Substitutions in a minibinder against a rubrerythrin-domain protein

The target is a bacterial protein containing a rubrerythrin diiron-binding domain. The site lies across its helices, where a patch of leucine, alanine and tyrosine is bordered by charged and polar side chains.

Target sequence: MDIYKYAMKMELDGRHFYLDLANKTNNKGIKNILNMMAESEAKHYNVILSMQRNDKTEYSTDTEVLTEVKNIFERMKEEKKELNVDVSQVEFYKNALEVENNSEKFYKERADEETDPHKKKILLMLAKEEKSHCILLENLVNLVSQPETWVENPEWYHVDEE

The starting minibinder, 89 residues long: MAEEPLSEEELEELEDLAFEYGSDEEVAEQIVEALEELAEDDPDARRVLAQFLKDRARGNGNIAFAVAGARQSGNGRIQRALLRVLKAQ

In silico complex, binder last:
């Protein structure tokens, strides 16, 4: 299987999954987070396409977006009793979390096999951003599942650090 | 008229063709035209078209974006229309 083609399909499928889920959620904060995740997946697609074509490729973790996401979560945490979340969506978030975990593993494995130092660095940065998505999705699952007793993953406080 | 979604083998063919022609602007315009025709009486096609036009305006006009939307829709009319366009290249 073409590794670039597989990765690009993976990113676009994830993007459209997040867009669809955002359209189905009534909570503005969660909708904003899902749309931001969809934009991240589109960025990943374009980076991988550029690498496949041997174009000059640059990528850096989007720290400002992650900080904005943290702020949205903090606001939703303060509004617990008014959080109108459909618990039937928990399984969708859990499935997304599993896909993101597999994506992180995929990029780490490809980075281990890569001999071009520039491409290797980009693959490691993609893996790091997929891990940030995992941490974010873990927080979403916890928030949706137990909104009155939600406890954040300790790694969450550092998700937007370089 | 509702049609069955593409088979796994047909979806793989659609995806392969989307990678081959993904950056071709003339093919992207043909995709838009096919979606516009369907959008007259298919709400799913209207949504896929709207998202693809939005993506194109933001610099994400690769055909693979439209194909992913068609796949997500589960709508056989859309999927077959896109496959027909790409196979005609």
């Amino acid at each position: 299987m073409d590794i670039y083609k597989y990765a690009m399909k993976m990113e676009l499928d994830g993007r459209h999954f997040y867009l669809d889920l955002a359209n189905k959620t009534n909570n503005k904060g969660i909708k904003n987070i899902l749309n931001m995740m969809a934009e991240s997946e589109a960025k990943h697609y374009n980076v991988i396409l550029s690498m496949q074509r041997n174009d000059k490729t640059e990528y850096s973790t989007d720290t400002e977006v992650l900080t904005e996401v943290k702020n949205i979560f903090e606001r939703m945490k303060e509004e617990k009793k008014e959080l109108n979340v459909d618990v039937s969506q928990v399984e969708f978030y859990k499935n997304a979390l599993e896909v993101e975990n597999n994506s992180e593993k995929f990029y780490k494995e490809r980075a281990d096999e890569e001999t071009d130092p520039h491409k290797k660095k980009i693959l490691l940065m993609l893996a790091k951003e997929e891990k940030s998505h995992c941490i974010l999705l873990e927080n979403l699952v916890n928030l949706v599942s137990q909104p009155e007793t939600w406890v954040e993953n300790p790694e969450w406080y550092h998700v937007d650090e370089e | 008229m509702a049609e069955e979604p593409l088979s796994e083998e047909e979806l793989e063919e659609l995806e392969d063709l989307a990678f081959e022609y993904g950056s071709d602007e003339e093919v992207a315009e043909q995709i838009v035209e096919a979606l516009e025709e369907l959008a007259e009486d298919d709400p799913d096609a209207r949504r896929v078209l709207a998202q693809f036009l939005k993506d194109r305006a933001r610099g994400n006009g690769n055909i693979a974006f439209a194909v992913a939307g068609a796949r997500q829709s589960g709508n056989g009319r859309i999927q077959r229309a896109l496959l027909r366009v790409l196979k005609a290249q």

All structures and outcomes here are a structural model's predictions, plausible but untested. Each variant is built from the best design so far, called the reference, and compared with it. Substituted positions always belong to the binder.

1. F to S at position 19 comes with S to P at position 23. F19, in helix 1, rests against target K5 and M8, while loop residue S23 grazes target R53. The variant ranks about level, so the reference stays. S19 makes a backbone hydrogen bond with R53 and P23 leans on it, perhaps offsetting the lost ring.

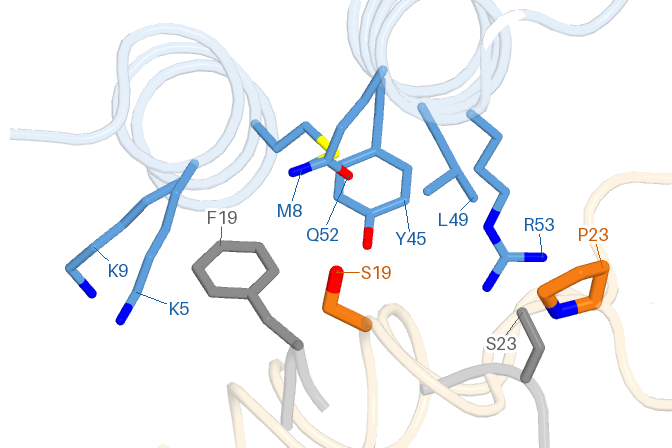
F to S at 19 and S to P at 23, with old side chains gray, new ones orange, and target residues including K5, M8 and R53 blue. Each close-up shows one of several predicted models, with close polar atoms joined by dashes; the text counts only contacts that most of the models share.

2. N to P at position 62 alters a loop residue lying against target Y45. Predicted affinity is essentially unchanged, and N62 is retained. Proline touches target Y45 and N46, and binder F19 reaches Y45, but binder R71 loses its salt bridge to target D13. These effects may cancel.

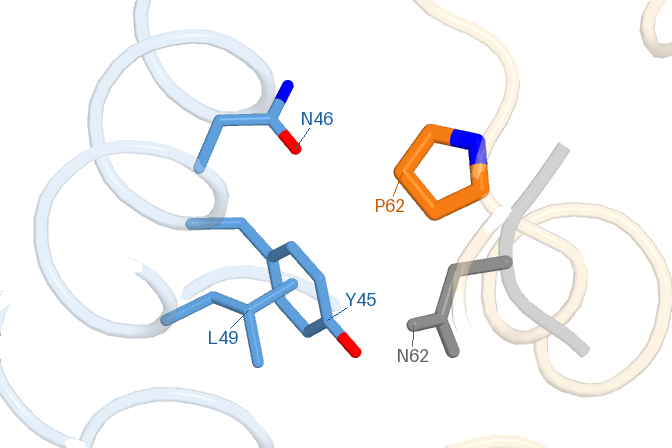
N to P at 62, with target Y45, N46 and L49.

3. Q to Y at position 72 changes a helix 4 residue that contacts target H16. The modelled interface improves, making this the reference. Tyrosine keeps the H16 contact and also lies against target D13, hydrogen bonding to it. A ring bearing a hydrogen-bond donor probably suits both neighbours at once.

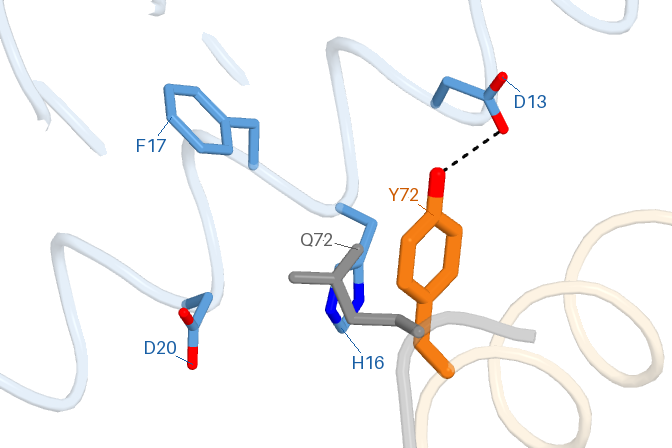
Q to Y at 72, near target D13 and H16.

4. Q to M at position 51 is paired with N to T at position 62. Q51, in helix 3, meets target L19, and N62 meets target Y45. The variant ranks lower and is dropped. Both replacements keep those partners, but binder N60 loses its hydrogen bond to target N46. Branched threonine may disturb the loop, though neither substitution is tested alone.

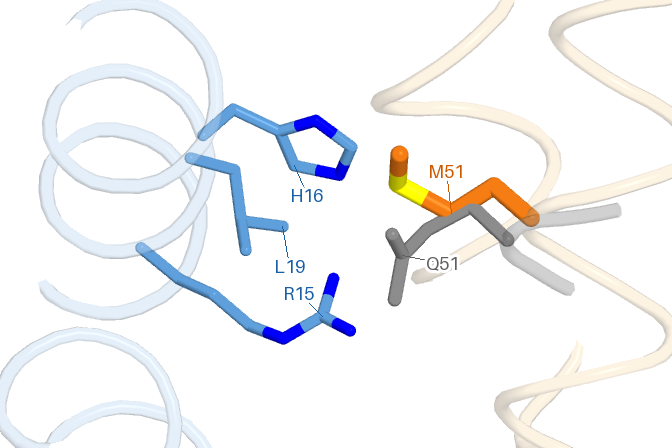
Q to M at 51, with target R15, H16 and L19.

5. F to I at position 65 replaces a helix 4 ring seated among target L12, A42 and Y45. Predicted affinity decreases sharply, and F65 stays. The variant cannot be placed reliably on the target. Isoleucine is hydrophobic too, so the ring's reach and flat shape probably matter.

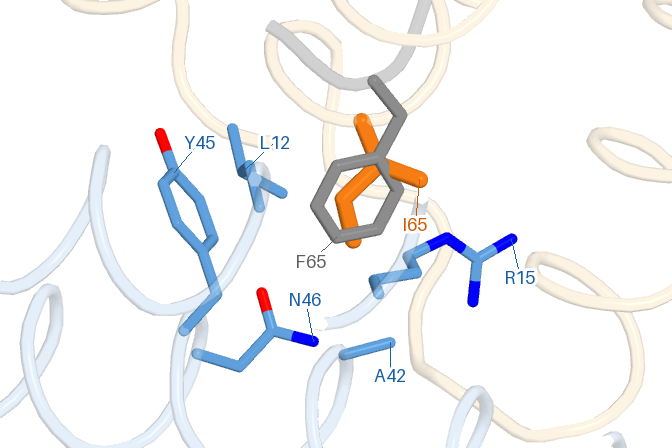
F to I at 65, near target L12, A42 and Y45.

6. N to T at position 60 changes a loop residue that hydrogen bonds to target E39 and N46. The ranking holds steady, as does the reference. Threonine only brushes N46, but binder N62 gains a hydrogen bond to that residue, which may compensate.

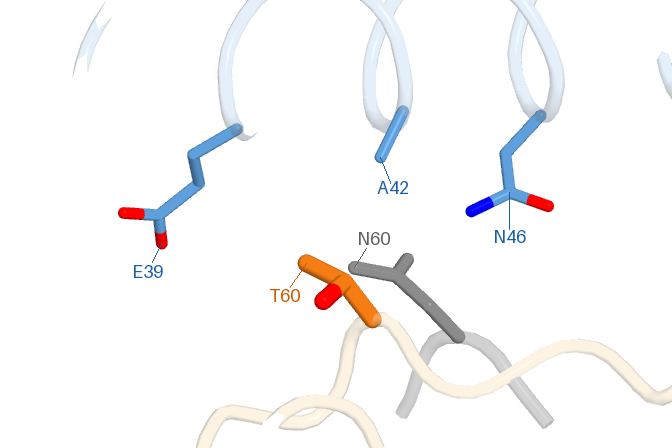
N to T at 60, with target E39, A42 and N46.

7. F to E at position 19 accompanies Q to N at position 89. F19 touches target K5, M8 and Q52, whereas terminal Q89 has no lasting partner. Predicted affinity increases, and both are carried forward. E19 keeps the M8 contact and forms a salt bridge with K5, a hydrogen bond with Q52 and a backbone hydrogen bond with target R53. Binder E20, N62 and A64 gain contacts with target R53, N46 and L12 respectively, while binder N60 and R71 lose their bonds to target N46 and D13. N89 remains unengaged, so glutamate's match to this basic edge is the likelier cause, though it is not isolated.

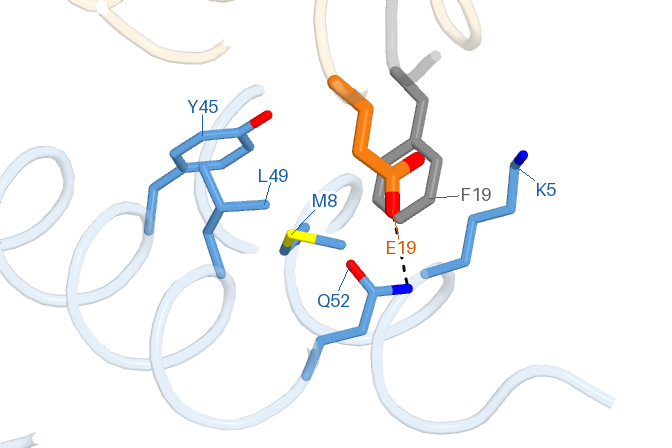
F to E at 19, near target K5, M8 and Q52.

8. A to S at position 68 adds a hydroxyl to a helix 4 residue in faint contact with target L12. This variant ranks higher and becomes the reference. Serine touches L12 just as lightly, so the contacts do not explain the gain.

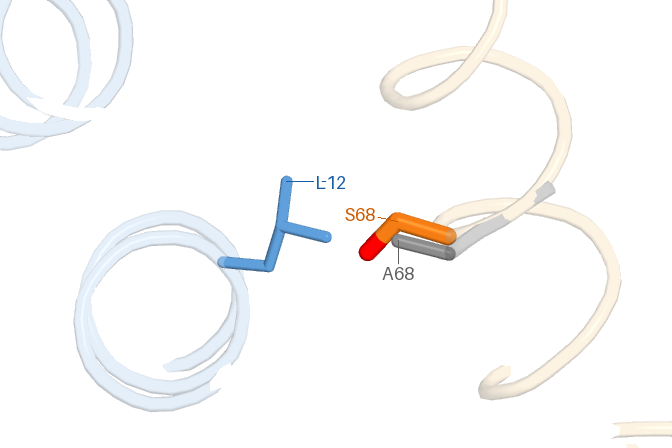
A to S at 68, with target L12.

9. E to F at position 19 is combined with A to R at position 64. E19 engages target K5, M8, Q52 and R53, and A64, in helix 4, sits against target L12 and Y45. The modelled interface deteriorates greatly, and neither is kept. F19 contacts target M8 and L49 without glutamate's polar bonds, while R64 keeps alanine's partners. Binder E20 and N62 lose their hydrogen bonds to target R53 and N46. Both the lost bonds and a bulky charge on a nonpolar patch could contribute.

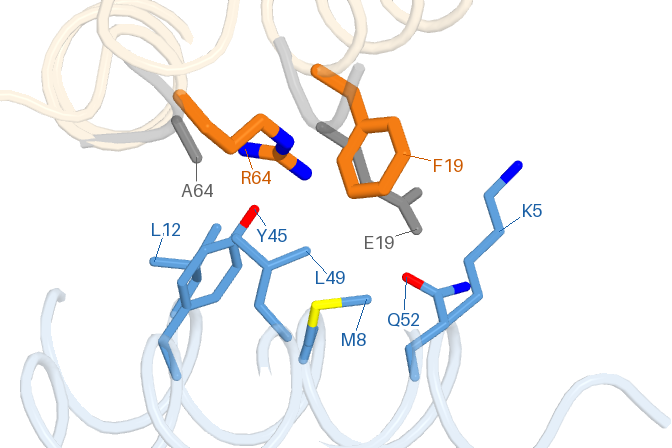
E to F at 19 and A to R at 64, near target K5, M8, L12 and Y45.

10. S to I at position 23 and N to D at position 75 change loop residues with no persistent target contact. Predicted affinity stays about the same, and the reference stands. Neither new residue engages the target, which probably explains the indifference.

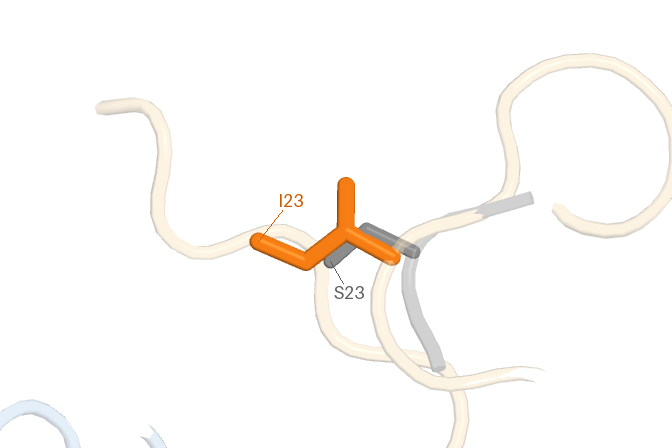
S to I at 23, with no target residue close enough to draw.

11. N to S at position 60 joins F to H at position 65. N60 now only skims target E39 and N46, while F65 nestles against target L12, R15, A42 and Y45. The variant ranks far lower and is discarded. No dependable binding arrangement emerges. Given variant 5, losing phenylalanine is the main suspect, although serine may contribute.

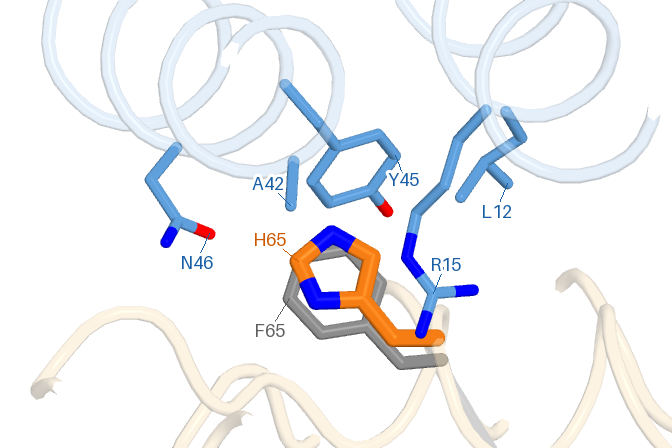
F to H at 65, near target L12, R15, A42 and Y45.

12. N to L at position 60 now accompanies F to H at position 65, again altering the light contact with target E39 and N46 and the ring on the nonpolar patch. Predicted affinity decreases steeply, leaving the reference in place. L60 lies against target E39 and K43. H65 retains target R15, A42 and Y45, but both it and binder A64 lose target L12. Binder E19 also loses its bonds to target K5 and Q52. A smaller, more polar ring may seat the whole binder less well.

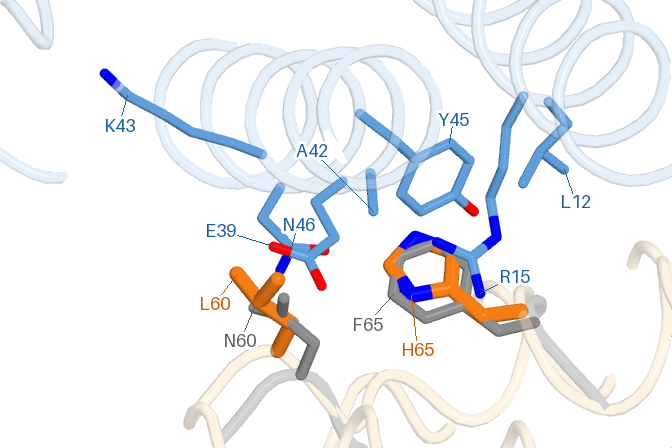
F to H at 65 and N to L at 60, near target L12, E39, K43 and Y45.

13. F to L at position 65 exchanges the ring touching target L12, R15, A42 and Y45 for an aliphatic side chain. The modelled interface deteriorates, so phenylalanine remains. Leucine reaches only R15 and A42, and binder A64 loses L12, although binder S68 gains a hydrogen bond to target H16. Leucine seems to fit better than isoleucine did, yet covers too little of the patch.

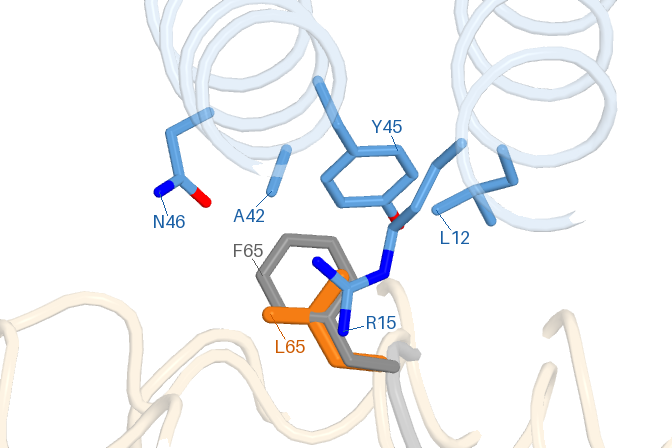
F to L at 65, near target L12, R15, A42 and Y45.

14. D to N at position 55 comes with R to H at position 71. D55, in helix 3, forms a salt bridge with target R15, while R71, in helix 4, lies near the like charge of target K9. The variant ranks much lower and is set aside. Its placement on the target is uncertain. Neutralizing D55 may cost more than any relief of repulsion at 71, but the effects cannot be separated.

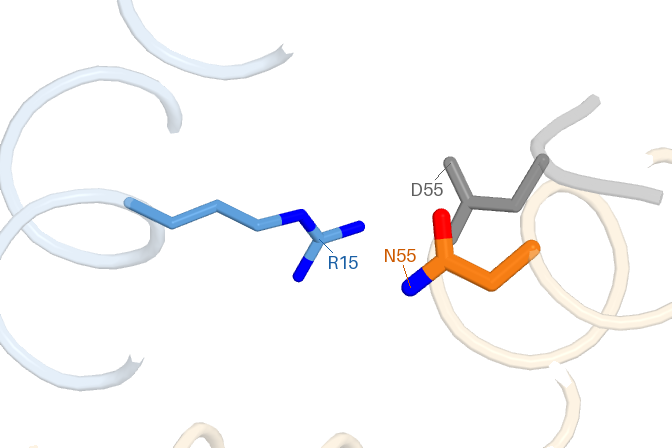
D to N at 55, with target R15.

15. N to T at position 60 is paired with F to Q at position 65. N60 grazes target E39 and N46, and F65 covers the patch around target L12 and Y45. A large decrease in predicted affinity rules the pair out, and no trustworthy complex is predicted. Threonine alone is neutral in variant 6, on an earlier reference, which points to flexible, polar glutamine as a poor stand-in for the ring.

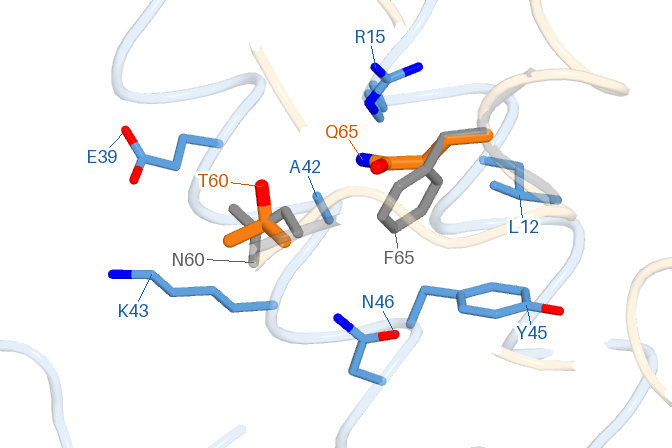
F to Q at 65 and N to T at 60, laid onto the earlier design's pose, near target L12, E39, Y45 and N46.

16. E to D at position 19 is combined with Y to H at position 72. E19 contacts target K5, M8, Q52 and R53, and Y72 contacts target D13 and H16. The modelled interface improves, and both enter the reference. The shorter D19 keeps the K5 salt bridge and R53 backbone bond, trading M8 and Q52 for packing and a hydrogen bond with target Y45. H72 preserves tyrosine's interactions, and binder R71 regains its salt bridge to D13. Either gain could account for the result, so neither substitution takes sole credit.

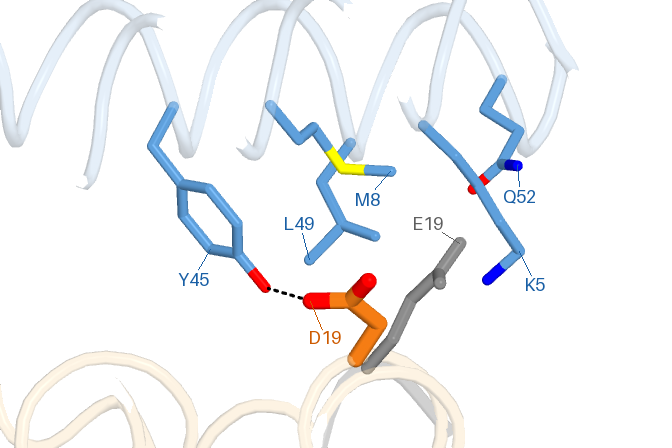
E to D at 19, near target K5, M8, Y45 and Q52.

17. D to H at position 55 accompanies R to K at position 71. D55 pairs with target R15, and R71 pairs with target D13 while lying near target K9. Predicted affinity decreases greatly, and the reference is kept. The binder's position can no longer be predicted with confidence. Lysine preserves the positive charge, which suggests that losing the acid matters most, but position 71 changes too, as in variant 14.

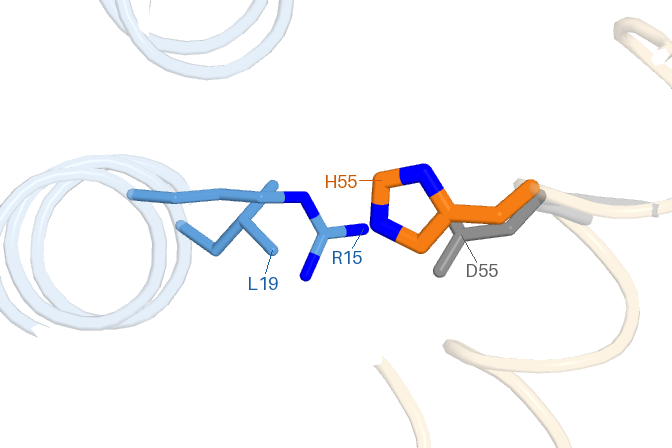
D to H at 55, laid onto the earlier design's pose, with target R15 and L19.

The best design overall is variant 16, which ranks far higher than the start and has a confidently predicted interface. It carries F to D at position 19, A to S at position 68, Q to H at position 72 and Q to N at position 89.

Final sequence: MAEEPLSEEELEELEDLADEYGSDEEVAEQIVEALEELAEDDPDARRVLAQFLKDRARGNGNIAFAVSGARHSGNGRIQRALLRVLKAN

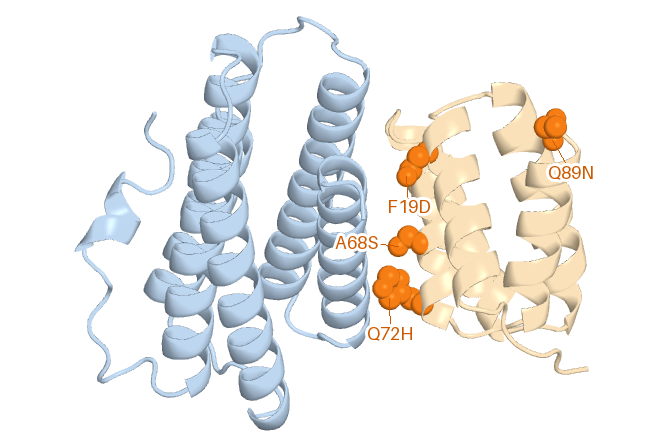
The final complex, with the target pale blue, the binder pale orange and side chains that differ from the start as orange spheres.

The predictions favor a nonpolar centre, with phenylalanine at binder position 65 covering target L12, R15, A42 and Y45, and a small alanine beside it at 64. Around this they favor complementary charges: binder D55 facing target R15, binder R71 facing target D13, and an acid at binder position 19 facing target K5. Binder E15, D16 and R58 add salt bridges to target K9, K5 and E39, though no variant tests them. At position 72, a hydrogen-bonding ring such as histidine or tyrosine suits target D13 and H16. Serine is preferred to alanine at 68, for reasons that remain unclear.

The predictions argue against smaller or more polar residues at 65, against replacing D55 and R71 together, and against combining F19 with R64 or M51 with T62 in the binder. The substitutions tried at loop positions 23, 60, 62 and 75 show no predicted gain.